A minibinder against an EthD domain-containing protein

The starting design, an 89-residue minibinder, sat with its three helices against an EthD domain-containing protein from Hypocreomycetidae. All structures here were modelled, and each effect on binding was a computed judgment, never a measurement.

Target: MFRVVMFVVRKPGTTPENFRNHYERVHIPLMRKLGGELFPISHSRRYIARANDVTQDGSEMYPAVTISGVPSDFSYDAITEMTFESRQSFYDFSERLAEPEIAAKVAEDCAAFLDTSRTPSIAVIGELHETKRENVNGSLGQEKTPGNRDQQ

Starting design: DEEEEEEEEQELIYLFKKLAKLYKVLLQMLSRVKKGGGSDGNSEIYEIIKELIKIVAKLMKIIVKILKKMDGDDEVIEELYFLIFSFAV

The two are predicted to dock like this:
Amino acid sequence: MFRVVMFVVRKPGTTPENFRNHYERVHIPLMRKLGGELFPISHSRRYIARANDVTQDGSEMYPAVTISGVPSDFSYDAITEMTFESRQSFYDFSERLAEPEIAAKVAEDCAAFLDTSRTPSIAVIGELHETKRENVNGSLGQEKTPGNRDQQ
Amino acid sequence: DEEEEEEEEQELIYLFKKLAKLYKVLLQMLSRVKKGGGSDGNSEIYEIIKELIKIVAKLMKIIVKILKKMDGDDEVIEELYFLIFSFAV
């Protein structure tokens, strides 16, 4: 498996809701159609939660809803992850999207909802590692949780 | 000559990066001309931009193929594919 993450920024002057709706309803269907069999195994989007108002000084519209830090630490609007079968699969997809007619369609759609003055930050990432709370409903038996109680 | 080959490789990488930047600019120009309407002058300019896009795409493919044959350095090749991939989200 070969995975990438990218941090995507909405077009200036657009709302987070319009950005999300276009990404989900227009861009992803287009990319699935153009990519065909080369489309990644998985293409996931997570959207930064943003307030529906403007800061009092007008310096930032729709600031990130932060628990810690400052809203400007989250200058992107989406965390997008793609998973490919292999590095070669990623190369094949990249080449398909670079074909002139396909690239023109993708660029036109990106101009409708992305900040095209910025190149997205893109990085290679590893597998998802996830630990879930154990479910005990309807059963007397329980899975043993990893021990972290009394460290010696 | 390894030194001469390394200089040629760096020149090809540099050229590819320039072509990738040009490719993005041409794609943006194509969208603007088409968006601006159907004047006869725009039709000629539109077709010229389309031909330039095809030429640049072909040059980028050729350079990647040459670089793969020269060394097969996975990190260099990966960087070139990331430049191409930046067209997609």

The binder's first two helices lay along the target's stretch from Ala98 to Ala107. Its third helix set Tyr81 against the target's Tyr91 and Glu95, and Phe85 among the target's Val4, Met6, Met82, Phe90, Phe93 and Ile122. The binder's terminal Val89 touched the target's Met6, Val8, Tyr23, His27 and Leu114.

The first candidate, S31M with V89I, lowered predicted binding. Binder Met31, in the first helix, gained contact with target Ala104 and Ala107, but the longer Ile89 traded target Tyr23 and His27 for Pro120, and the pose shifted. The starting sequence remained the working design.

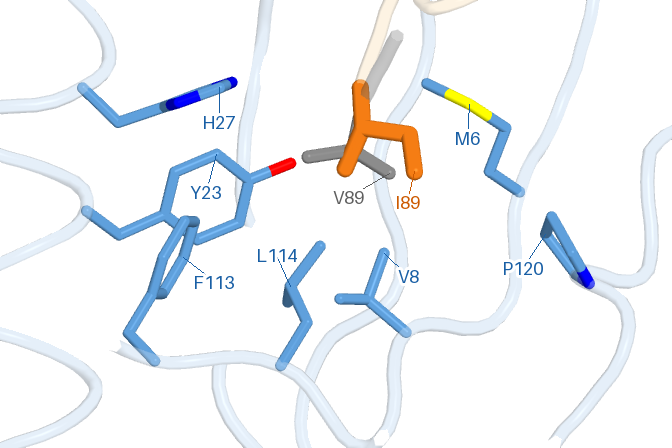
V89I near target Met6, Tyr23, His27 and Pro120, with the old side chain gray, the new one orange and target residues blue. Throughout, dashed lines are the polar contacts of just the one model drawn; the text goes by what most predictions agree on, which may be fewer bonds.

For L27K with F82I, the affinity prediction went up. In the binder's first helix, Leu27 had covered target Ala103, Ala104 and Ala107; lysine reached Ala107, Ala111 and Thr116, its long, flexible chain perhaps suiting that partly polar surface. In the third helix, the smaller Ile82 kept target Phe90 but released Ile122 and Val124. Neither mutation could be credited alone, and both entered the working design.

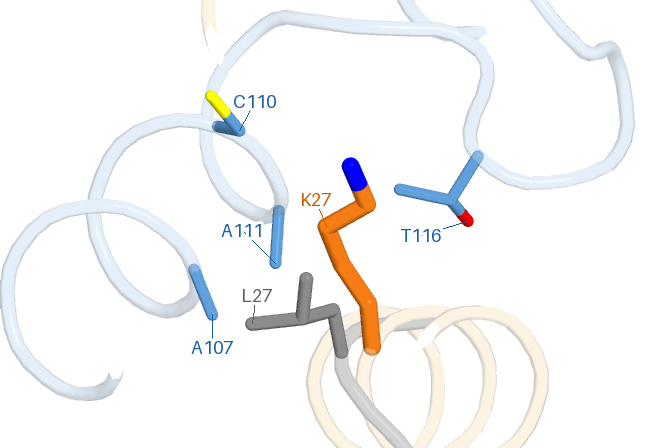
L27K near target Ala107, Ala111 and Thr116, with the old binder laid onto the new pose.

Modelled next, I84T with F87L appeared to impair binding severely. Binder Ile84, in the third helix, had rested on target Ser94, Leu97 and Ala98, whereas the smaller, polar threonine only grazed Ser94 and Ala98. Binder position 87 lost its faint contact with target Val106 and Cys110. Reduced nonpolar coverage was a plausible cause, and the pair was dropped.

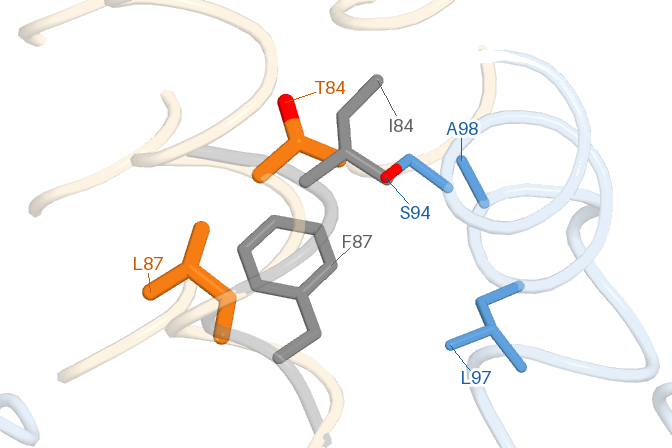
I84T and F87L with target Ser94, Leu97 and Ala98.

When Y81F and V89I were introduced, predicted binding declined steeply. Without its hydroxyl, binder residue 81 still lay on target Tyr91 and Glu95 but no longer hydrogen-bonded to Glu95 or Ser94. Binder Ile89 again lost target His27, along with a backbone hydrogen bond to Tyr23. Either change could have been responsible, and neither was kept.

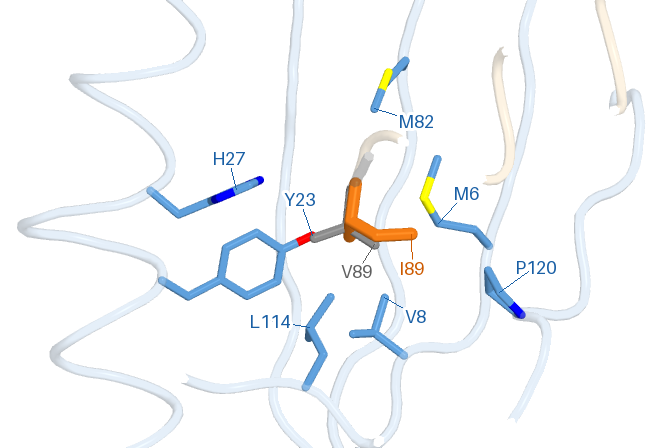
V89I among target Met6, Val8, Tyr23, His27, Leu114 and Pro120.

The K35G and Y81A candidate showed reduced binding in the model. Glycine removed a salt bridge from the binder's loop to target Glu108. Alanine at binder position 81 retained only target Tyr91, having neither the ring nor the hydroxyl that had engaged Glu95. The working design stood.

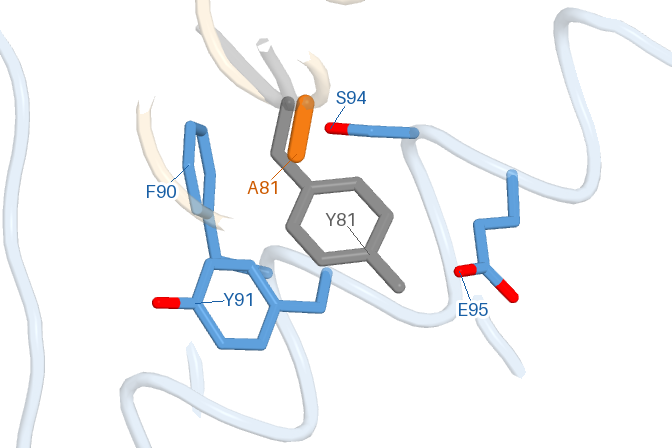
Y81A beside target Phe90, Tyr91, Ser94 and Glu95.

Within the binder, K61L with E78L increased predicted affinity. Lys61, in the second helix, gave up a salt bridge to target Glu99, and its replacement lay on Glu95 and Ala98. In the third helix, Glu78 had paired with target Arg87, while leucine settled against Phe90. Binder Lys68 also gained a hydrogen bond to target Gln88. Nonpolar packing may have been worth more here than the ion pairs, which compete with water. Both mutations were carried forward.

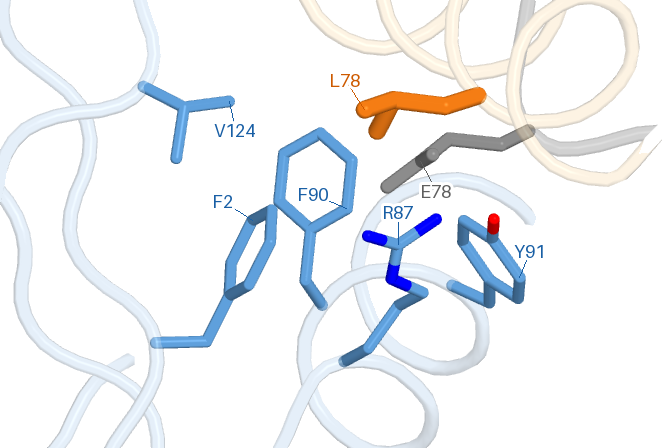
E78L near target Arg87, Phe90, Tyr91 and Val124.

Here K68M with A88P sharply lowered predicted binding. Methionine could not replace binder Lys68's hydrogen bond to target Gln88 and also left Tyr91. Binder Ala88 had nestled against target Met31 and Leu97; proline lost both, and binder Phe85 slipped off target Val4 and Phe84. Proline's rigid backbone may have distorted the tail. The pair was discarded.

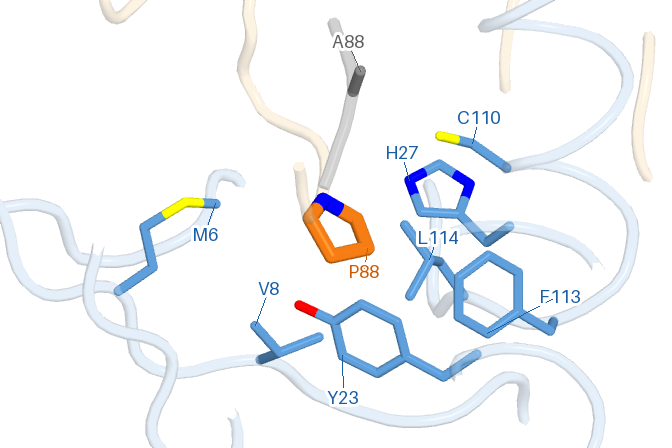
A88P near target Met6, His27 and Cys110, with the old binder laid onto the new pose.

For K27H with D74E, the affinity prediction stayed about level. Binder His27 kept target Ala107 and Thr116, adding Cys110 and a hydrogen bond to the Ala107 backbone without evident benefit. Binder residue 74, in the third helix, only brushed target Arg87 and Tyr91 as either acid. Neither mutation was adopted.

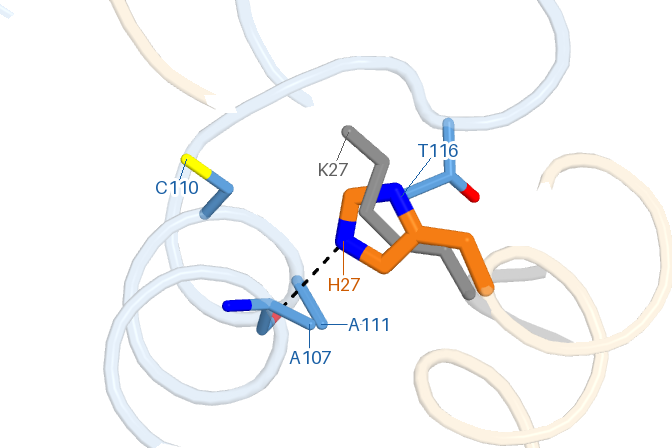
K27H beside target Ala107, Cys110, Ala111 and Thr116.

Q28S with D74Q appeared to leave modelled binding unaffected. Gln28, in the binder's first helix, had lain on target Thr116 and Ser117, while serine scarcely reached Thr116. Neutralizing binder residue 74 preserved its marginal contacts. Both sites seemed peripheral, and the working design stayed.

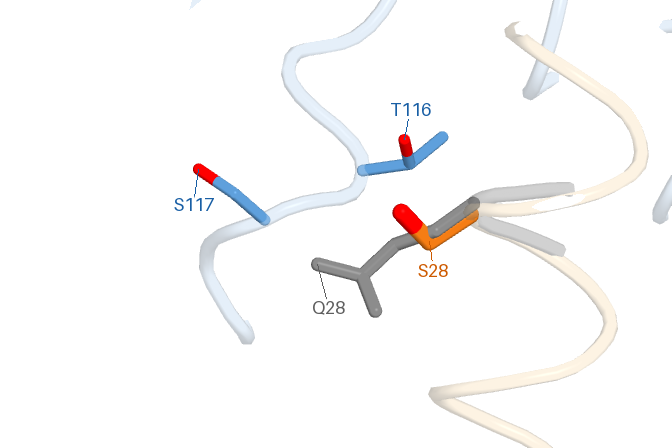
Q28S beside target Thr116 and Ser117.

When K35D and D74Q were introduced, predicted binding held steady. Reversing the charge in the binder's loop exchanged a salt bridge with target Glu108 for one with Lys11, perhaps an even trade. Binder Gln74 again stayed at the fringe, and the pair was not retained.

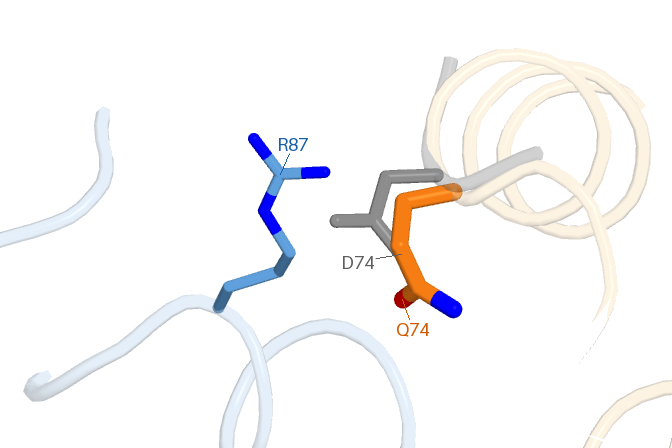
D74Q near target Arg87.

The K34M and K50L candidate showed essentially unchanged binding in the model. Binder Met34 gave a previously unengaged loop position contact with target Glu108 and Ala111, while Leu50, in the second helix, forfeited a salt bridge to Glu108. The effects may have cancelled or both been small, and neither mutation was kept.

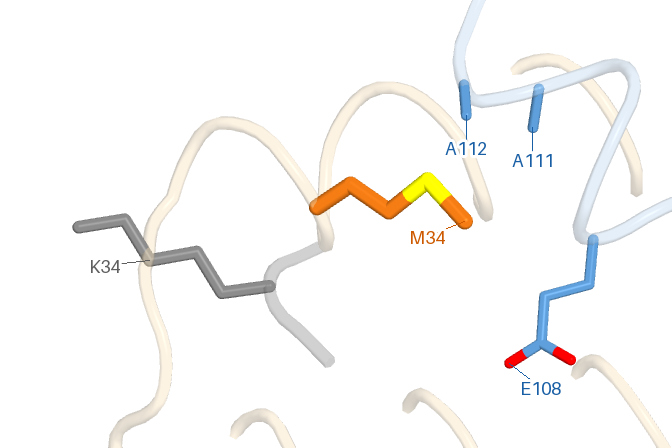
K34M near target Glu108, Ala111 and Ala112.

Q28S with M29Q did not appreciably alter predicted affinity. Binder Ser28 touched target Thr116 but not Ser117, and neighboring binder residue 29 made no lasting contact before or after. The working design remained.

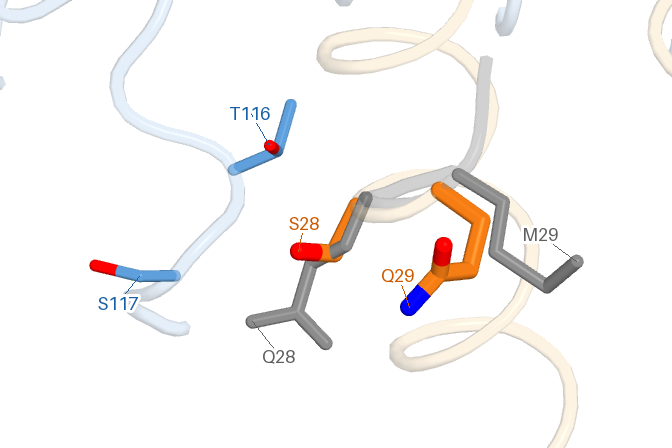
Q28S and M29Q with target Thr116 and Ser117.

Here K24N with Q28S kept predicted binding steady. In the binder's first helix, Lys24 had hydrogen-bonded to the backbone of target Ser117; asparagine bonded to Thr119 instead, and Ser28 again touched Thr116. That target loop apparently accepted different polar partners. The pair was left behind.

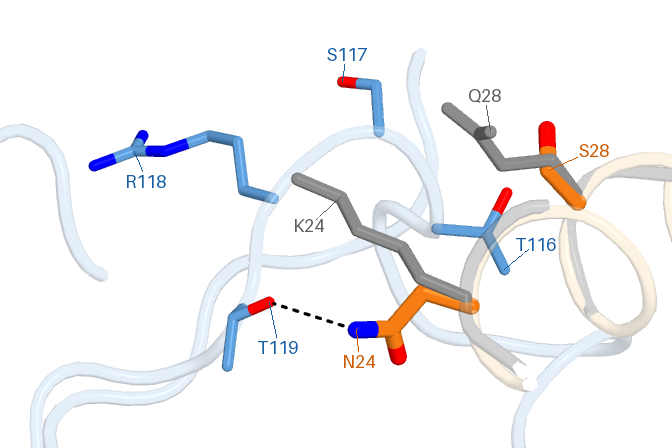
K24N and Q28S along target Thr116, Ser117, Arg118 and Thr119.

For Q28V with K50A, the affinity prediction was about flat, and neither was adopted. Binder Val28 preserved contact with target Thr116 and Ser117, and binder Ser31 gained a hydrogen bond to Thr116. Binder Ala50 lost the salt bridge to target Glu108, a further sign that this pairing was dispensable.

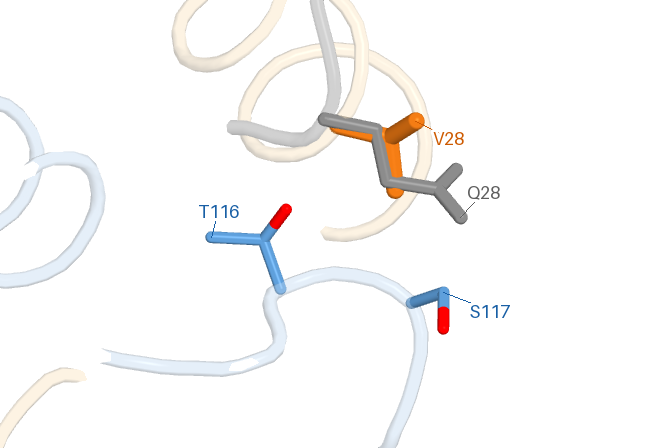
Q28V beside target Thr116 and Ser117.

K27W with K54F appeared to weaken modelled binding greatly. The bulky binder Trp27 lay on target Val106, Ala107 and Cys110 but left Thr116. In the binder's second helix, Phe54 kept target Pro100 while losing Ala104 and the salt bridge to Glu101. Binder Phe85 also lost target Val4 and Phe84, suggesting a wider disturbance. Both mutations were dropped.

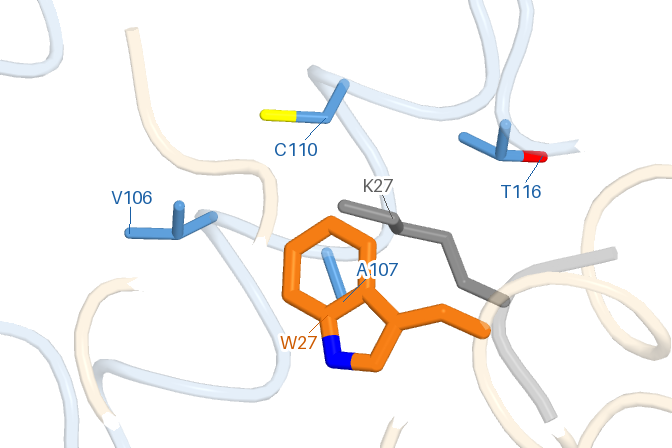
K27W near target Val106, Ala107, Cys110 and Thr116.

When S31L and V89H were introduced, predicted binding fell heavily. Binder residue 31 moved from target Thr116 to Lys11. Binder His89 retained only target Met6, losing the backbone hydrogen bonds to Tyr23, His27 and His43. As with isoleucine, a side chain larger than valine seemed to fit poorly, although position 89 was never changed alone. The pair was not kept.

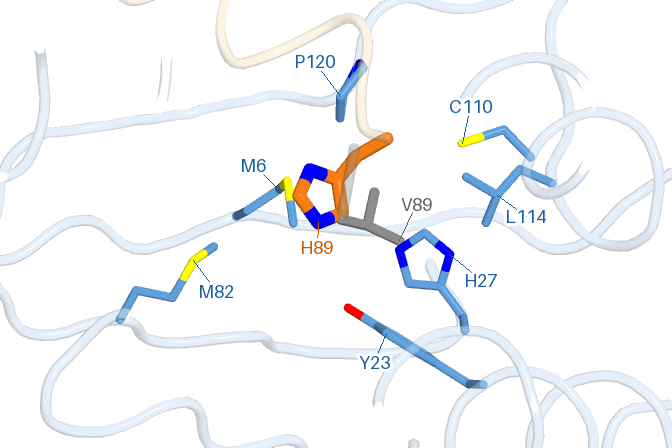
V89H among target Met6, Tyr23, His27, Leu114 and Pro120.

The best design overall carried L27K, K61L, E78L and F82I. It was predicted to bind far better than the start, with a confidently modelled interface.

Final design: DEEEEEEEEQELIYLFKKLAKLYKVLKQMLSRVKKGGGSDGNSEIYEIIKELIKIVAKLMLIIVKILKKMDGDDEVILELYILIFSFAV

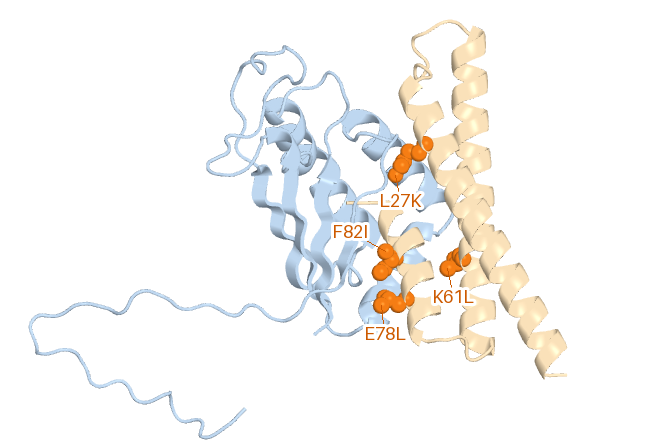
The final complex, with the target pale blue, the binder pale orange and side chains differing from the start as orange spheres.

Although mutations always came in pairs, the predictions favored a consistent arrangement. The binder's third helix and tail carried the core: aromatic Phe85 in the target's hydrophobic pocket, small Ala88, compact Val89 with its backbone hydrogen-bonded, nonpolar Ile84, and Tyr81 offering both ring and hydroxyl to the target's Tyr91 and Glu95. Around it, they favored aliphatic side chains at binder positions 78 and 82 against target Phe90, leucine at 61 over target Ala98, and lysine or histidine at 27, reaching target Thr116. Lysines at binder positions 54 and 68 appeared worth keeping, whereas 24, 28, 29, 34, 35, 50 and 74 tolerated change. The predictions argued against enlarging binder Val89, placing proline at 88, trimming Tyr81 or Ile84, and putting large aromatics at 27 and 54 together.